A helical minibinder on a Campylobacter Tram-like protein

The binder covers a patch of beta strands and neighbouring loops on a Tram-like protein from an unclassified Campylobacter. Aromatic and other nonpolar side chains make up much of this surface, with polar and charged ones among them. The binder is a helical miniprotein of 93 residues. All structures and outcomes here come from computation, and none from experiment.

Target sequence: MNTLNKGINMLNFTNMNYIDLKAFTKKKTIFCALNSNAFCMSYEGKNRFLQKDGLALLSLQEELYKTFNLKQKLRYFFIKNALCSKAKTILEEKGFICSYVI

Starting binder: MREKELLKRLVEIIKKYAKSESMKKLAEKLEGKNFKEVAKTLRKELKKMKDISPLQFINLGMIAIALEQIGDEEGEKEFEQLLESFEEFLKKQ

At the start, binder helix 4 lays Phe57, Ile58, Met62 and Ile65 around target Phe78, while its Pro54 and Leu55 reach toward target Phe31, Glu44 and Tyr18. Helix 3 meets the target's C-terminal tail, and helix 5 its N-terminal stretch. Each trial edits the running best and is compared with it.

Trial 1 makes I63V in helix 4 and ranks higher than the starting design. Neither isoleucine nor the smaller valine keeps a contact with the target. Nearby, binder Leu55 gains target Asn17, binder Ile58 gains target Met16, and binder Asn59 forms a hydrogen bond to that methionine's backbone. The smaller side chain may let the helix settle differently. I63V is carried forward.

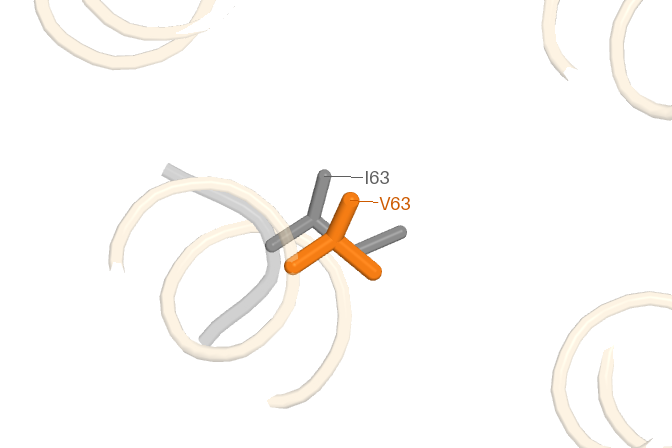
I63V, with the old side chain gray and the new one orange; target residues, blue in close-ups, are too distant to appear here. These views use one predicted model apiece and draw its polar contacts as dashes; the text goes by what most predictions agree on, which may be fewer bonds.

Trial 2, F57N in helix 4, scores below the running best. The binder's phenylalanine lies against target Ser42, Phe78, Ile79 and Lys80, whereas asparagine makes only a hydrogen bond to target Glu44. That bond, formed in competition with water, probably cannot repay the loss of a ring's broad packing.

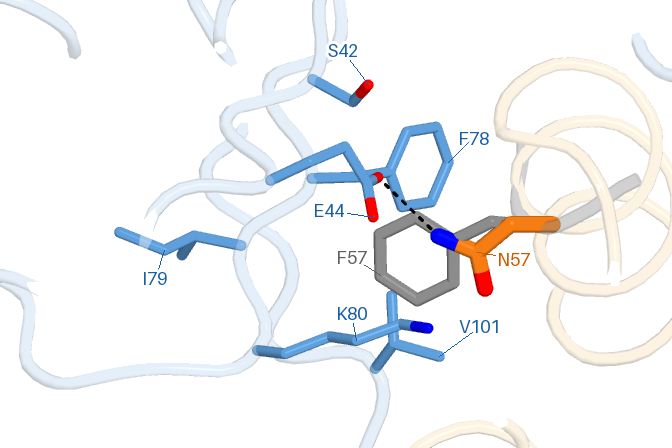
F57N beside target Ser42, Glu44, Phe78, Ile79 and Lys80.

With L46W/M62E, trial 3 ranks far lower. Binder Leu46, in helix 3, only grazes target Lys80, but binder Met62 nestles among target Phe13, Met16, Cys40, Tyr76 and Phe78. The variant cannot be placed reliably on the target. Burying a carboxylate in that nonpolar pocket is a likely cause, although the bulky tryptophan may contribute.

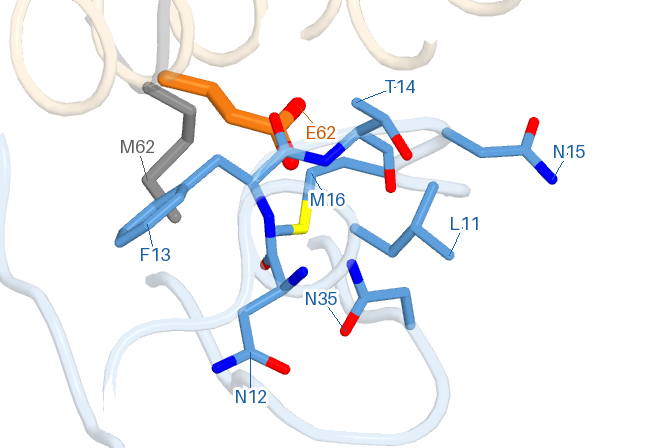
M62E laid onto the earlier design's pose, near target Leu11, Phe13, Thr14 and Met16.

In trial 4, K47F in helix 3 is predicted to weaken binding. The lysine rests against target Ile102, and phenylalanine extends this to target Lys80 and Val101. Meanwhile binder Phe57 loses target Ser42, and binder Met62 loses target Met16. Extra packing at the target's tail seems to come at the expense of the fit of helix 4.

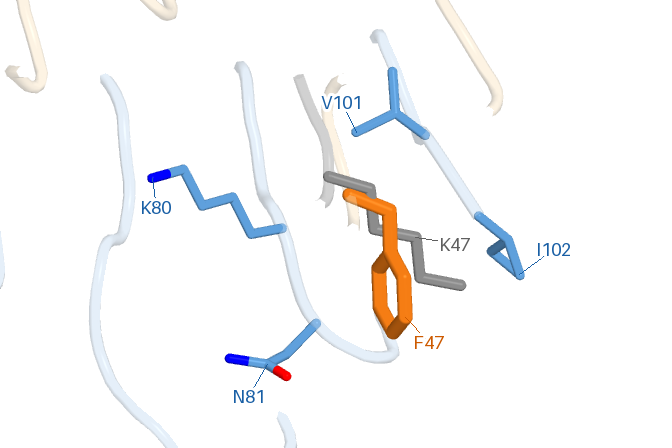
K47F with target Lys80, Asn81, Val101 and Ile102.

Trial 5 introduces G61F/L82F and underperforms in silico. In binder helix 4, Gly61 hardly reaches target Phe78, while the new ring meets target Phe78, Ser99, Tyr100 and Val101. In helix 5, position 82 trades target Thr14 for Met10, which binder Ala66 also picks up. However, binder Leu55, Phe57 and Ile58 lose target Asn17, Ser42 and Met16, respectively. The added bulk may lever the start of helix 4 out of place, though neither edit can be singled out.

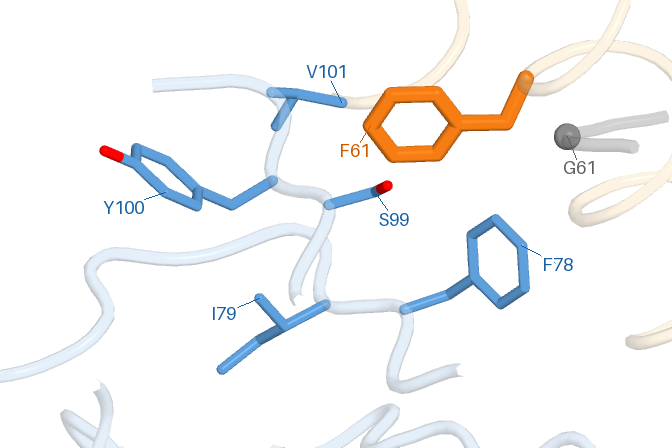
G61F with target Phe78, Ser99, Tyr100 and Val101.

M49Q/F57E, in trial 6, scores far below the running best. Binder Met49, in the loop before helix 4, hydrogen-bonds through its backbone to target Lys80; glutamine keeps no lasting contact. Glutamate at 57 replaces the ring's packing with a salt bridge to that lysine, but also sits near the like charge of target Glu44. Binder Arg43 gains target Val101. Lost packing and repulsion plausibly outweigh the gains, and the loop edit may add to the cost.

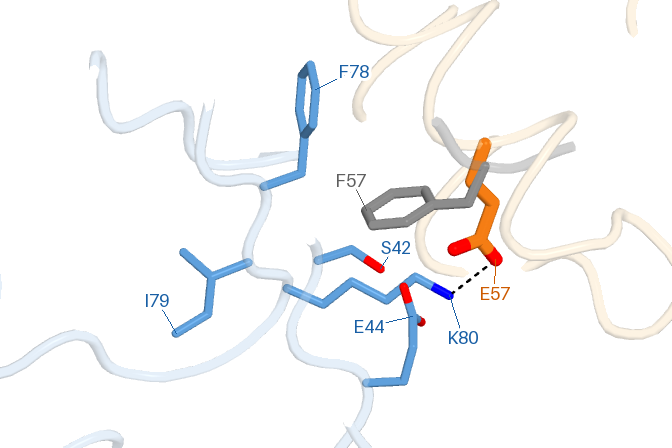
F57E near target Ser42, Glu44, Phe78 and Lys80.

Trial 7 makes L55A, and by the model the variant is far less likely to bind. Near the start of binder helix 4, Leu55 covers the target loop of Met16, Asn17 and Tyr18, and its backbone hydrogen-bonds to that tyrosine. With alanine, no dependable binding arrangement emerges. Alanine has the same backbone groups, so the leucine side chain probably supplies the packing that holds this end in place.

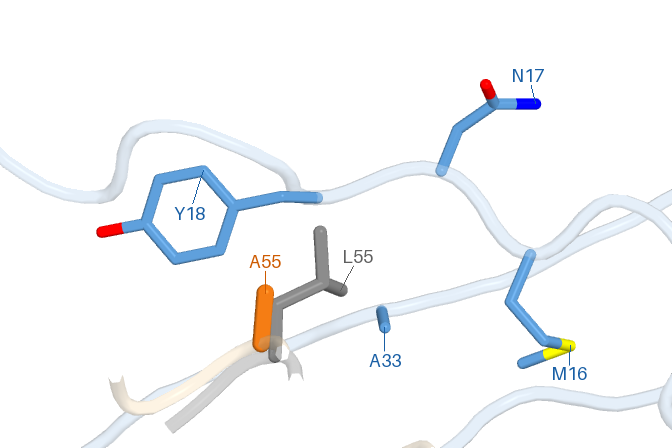
L55A with target Met16, Asn17, Tyr18 and Ala33.

Trial 8, P54L/A66Q, ranks far lower. The edits lie toward opposite ends of binder helix 4, where Pro54 fits against target Tyr18, Phe31 and Glu44, and Ala66 touches target Phe13. The variant's position on the target is uncertain. Both edits enlarge a compact interface residue, so either could cause crowding, and this trial cannot separate them.

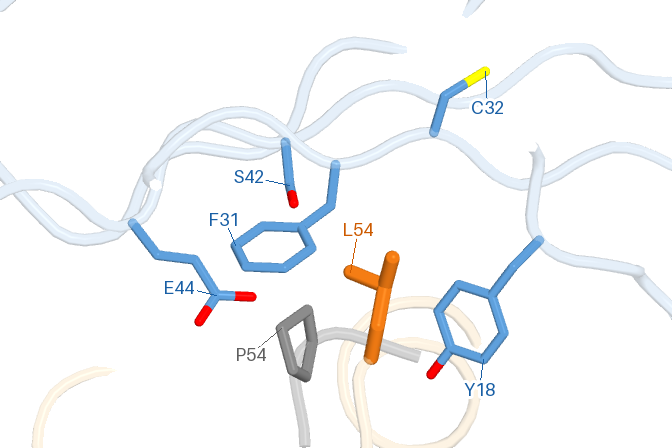
P54L among target Tyr18, Phe31, Ser42 and Glu44.

In trial 9, I65K is predicted to weaken binding greatly. Binder Ile65, in helix 4, sits against an aromatic group formed by target Phe13, Tyr76, Phe78 and Tyr100. The lysine variant yields no trustworthy complex. Its charged tip would likely have to shed water among these rings, with no acidic partner in the group to compensate.

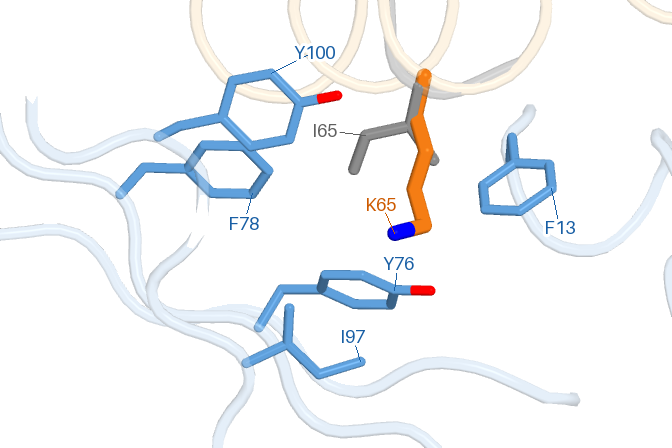
I65K laid onto the earlier design's pose, with target Phe13, Tyr76, Phe78 and Tyr100.

Trial 10 makes D72G and outperforms the running best in silico. Binder Asp72, in the loop after helix 4, only brushes target Asn2 and Asn5, and glycine has no persistent contact. The contacts do not explain the gain, though glycine's backbone freedom might ease the turn into helix 5. D72G joins I63V in the running best.

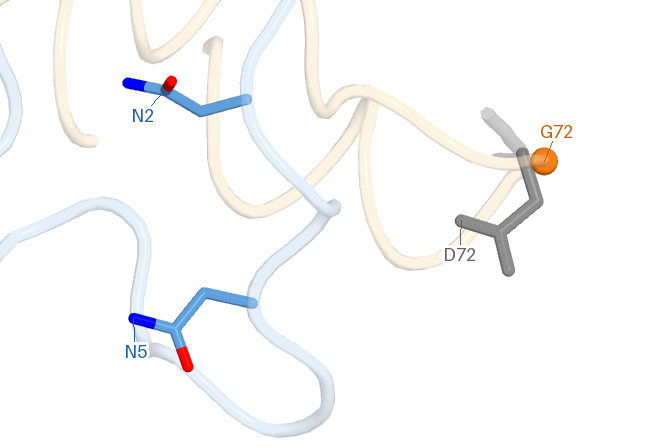
D72G near target Asn2 and Asn5.

N59Y, the edit in trial 11, scores far below the running best. Binder Asn59, in helix 4, touches target Met16 and hydrogen-bonds to its backbone. Tyrosine transfers both interactions to target Phe13, and the binder shifts. Binder Arg43 moves its hydrogen bond from the backbone of target Ser99 to that of Tyr100, and binder Leu46 and Pro54 gain target Val101 and Tyr18, respectively. Binder Leu55 loses target Asn17, and binder Ile58 loses target Met16. The ring may be too large for the earlier seating.

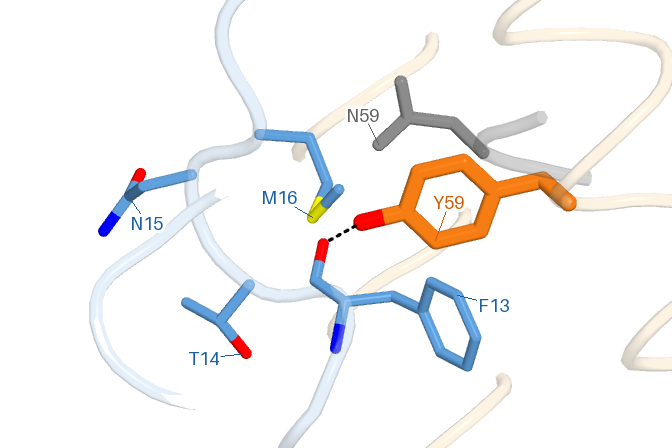
N59Y beside target Phe13, Thr14, Asn15 and Met16.

Trial 12 takes P54L alone, and it underperforms by a wide margin in silico. Binder Pro54 here contacts target Phe31 and Glu44, while the leucine variant finds no convincing placement. This edit is therefore damaging even without A66Q. Proline's compact ring may both fit the site and help define the start of helix 4.

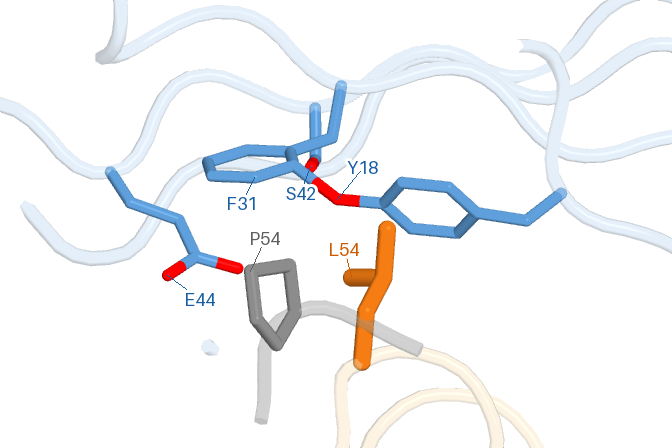
P54L with target Tyr18, Phe31, Ser42 and Glu44.

Trial 13 applies I65K to the design now carrying D72G, and it ranks far lower. Binder Ile65 lies against target Phe13, Tyr76 and Phe78, and lysine again leaves the complex poorly defined. The same result in both backgrounds supports the inference that this aromatic surface prefers a nonpolar partner.

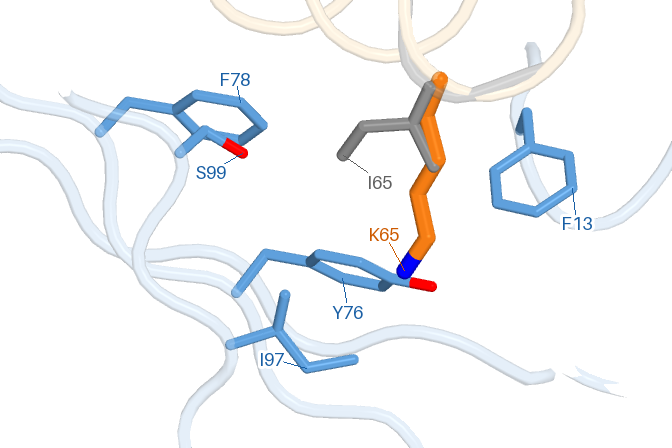
I65K overlaid on the earlier design's pose, beside target Phe13, Tyr76, Phe78 and Ile97.

With M62S, trial 14 is much less likely to bind, by the model. Binder Met62 spans target Phe13, Met16, Cys40, Tyr76 and Phe78, of which serine retains only Phe13. Binder Leu55 also loses target Asn17, binder Ile58 loses target Ala33, and binder Asn59 loses its hydrogen bond to target Met16. A short polar side chain probably leaves the pocket unfilled and loosens the helix around it.

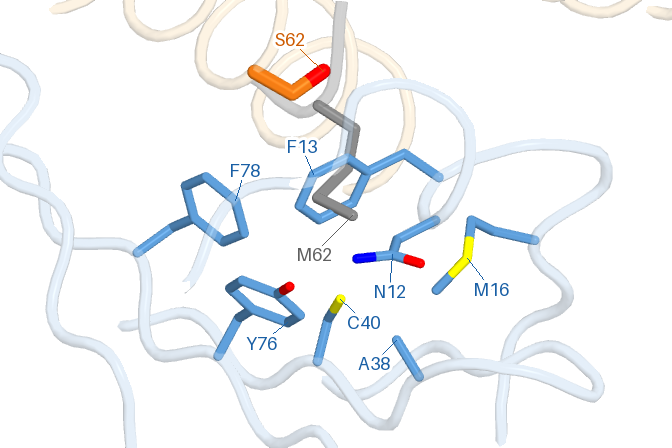
M62S among target Phe13, Met16, Cys40, Tyr76 and Phe78.

Trial 15, M62I, scores far below the running best. Where methionine reaches across that same pocket, the isoleucine variant gives no reliable complex from which to read contacts. Nonpolar character alone appears insufficient. Isoleucine is shorter and branches next to the backbone, so it may lack the reach and flexibility the pocket needs.

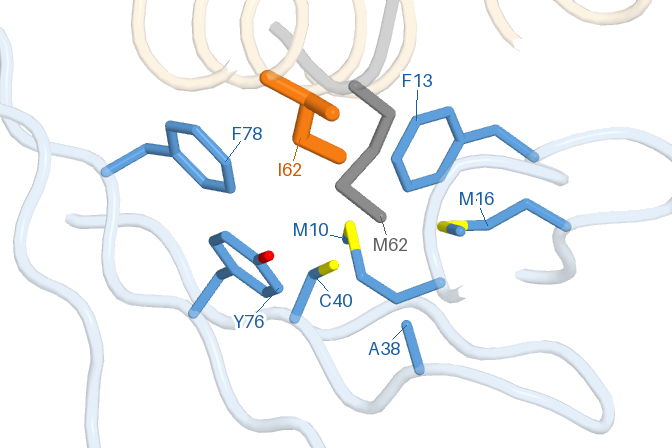
M62I with target Phe13, Met16, Cys40, Tyr76 and Phe78.

In trial 16, R43H/N59V is predicted to strengthen binding. In binder helix 3, Arg43 hydrogen-bonds to the backbone of target Ser99; histidine also bonds to that serine and adds packing against target Val101. In helix 4, valine at 59 gives up the asparagine's hold on target Met16 and leans on target Phe13. Binder Pro54, Met62 and Val63 gain target Tyr18, Leu11 and Phe13, respectively, while binder Ile58 loses target Met16 and Ala33 and binder Ile65 loses target Phe13.

The hydrogen bond from position 59 is thus dispensable in this setting, and valine may suit target Phe13 without the bulk of tyrosine. Neither edit is tested alone, so the credit belongs to the pair. Both are carried forward.

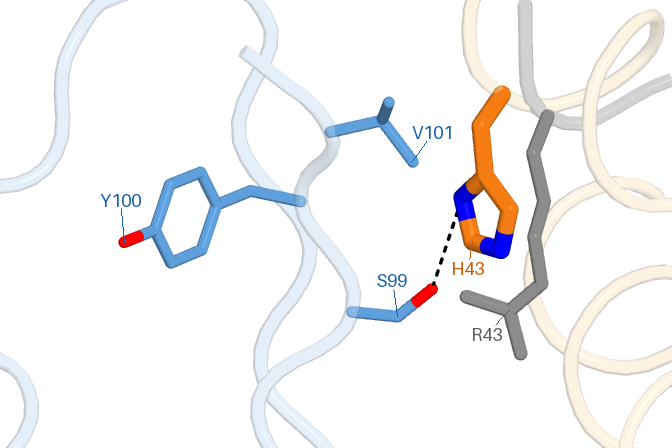
R43H beside target Ser99, Tyr100 and Val101.

Trial 17 makes F57M and ranks lower. Of the ring's contacts with target Ser42, Phe78, Ile79 and Lys80, methionine keeps only the lysine. Taken with the asparagine and glutamate variants, this suggests that the site rewards a broad, flat side chain, which a flexible nonpolar one does not fully replace.

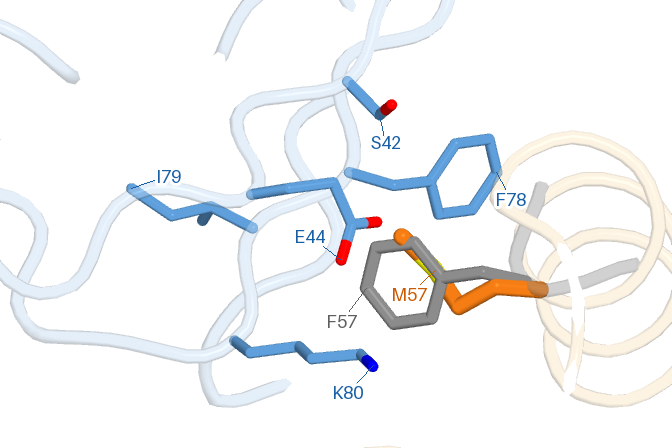
F57M near target Ser42, Phe78, Ile79 and Lys80.

I58V, in trial 18, scores about level with the running best. Binder Ile58, in helix 4, meets target Cys40, Ser42 and Phe78, and valine lets go of only the serine. The remaining nonpolar packing appears sufficient. With no clear gain, the running best keeps isoleucine.

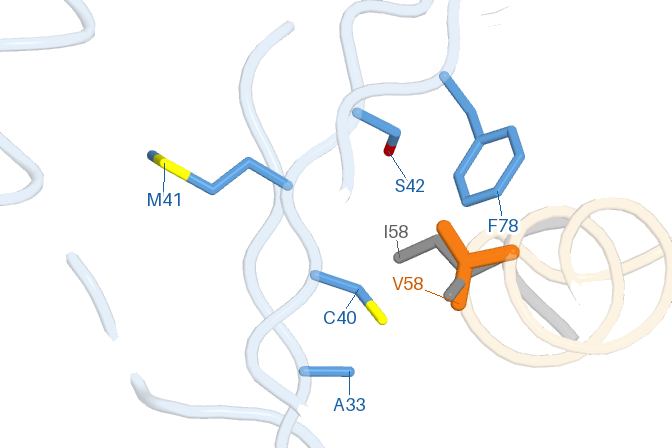
I58V with target Ala33, Cys40, Ser42 and Phe78.

Trial 19 combines I58T/I70K and underperforms heavily in silico. Threonine at binder position 58 keeps target Cys40 and Phe78 and loses Ser42, just as valine does. Binder Ile70, in the loop after helix 4, has no stable target contact, and lysine there only skims target Asn9. The contacts alone do not account for the drop. Threonine may bury a hydroxyl against nonpolar surface, or lysine may disturb the binder's own packing; the trial cannot tell which.

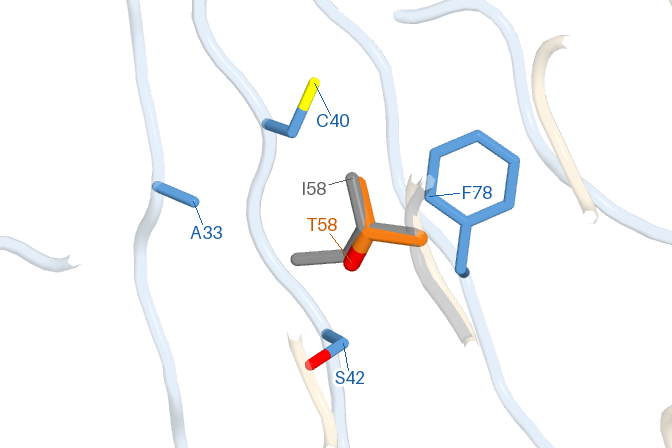
I58T beside target Ala33, Cys40, Ser42 and Phe78.

The overall best is the design from trial 16, carrying R43H/N59V/I63V/D72G. It ranks far higher than the start, and its interface is predicted with confidence.

Final binder: MREKELLKRLVEIIKKYAKSESMKKLAEKLEGKNFKEVAKTLHKELKKMKDISPLQFIVLGMVAIALEQIGGEEGEKEFEQLLESFEEFLKKQ

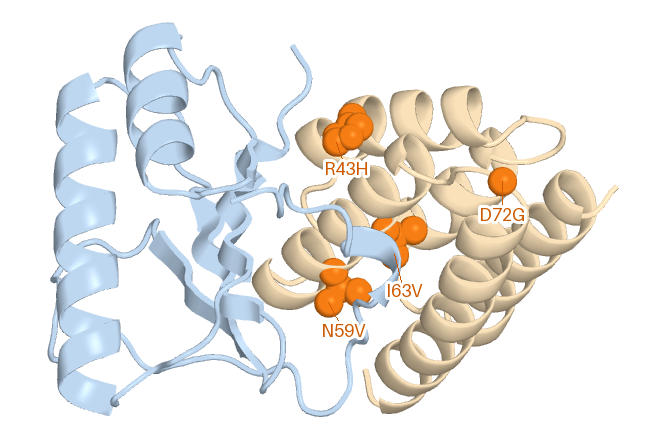
The whole final complex, with the target pale blue, the binder pale orange and side chains that differ from the start as orange spheres.

The predictions favor a binder whose helix 4 presents a closely fitted nonpolar face. That means compact proline at 54 against target Tyr18, Phe31 and Glu44, leucine at 55 over target Met16 and Tyr18, and phenylalanine at 57 across target Ser42, Phe78, Ile79 and Lys80. It also means isoleucine or valine at 58 over target Cys40, long and flexible methionine at 62 in the pocket between target Phe13 and Phe78, and nonpolar isoleucine at 65 against target Tyr76 and Phe78.

Around that face, the predictions favor modest changes to the binder: valine at 63, glycine in the loop at 72, and histidine at 43 together with valine at 59. In the resulting model both valines touch target Phe13, as do binder Leu82, Ser85 and Phe86 from helix 5. The predictions disfavor charged or small polar residues in place of the central nonpolar ones, a shortened side chain at 55, branching at 62, leucine at 54, and added aromatic bulk at 47, at 59, or at 61 and 82 together. New contacts at the rim appear to be worth little if they disturb the seating of helix 4.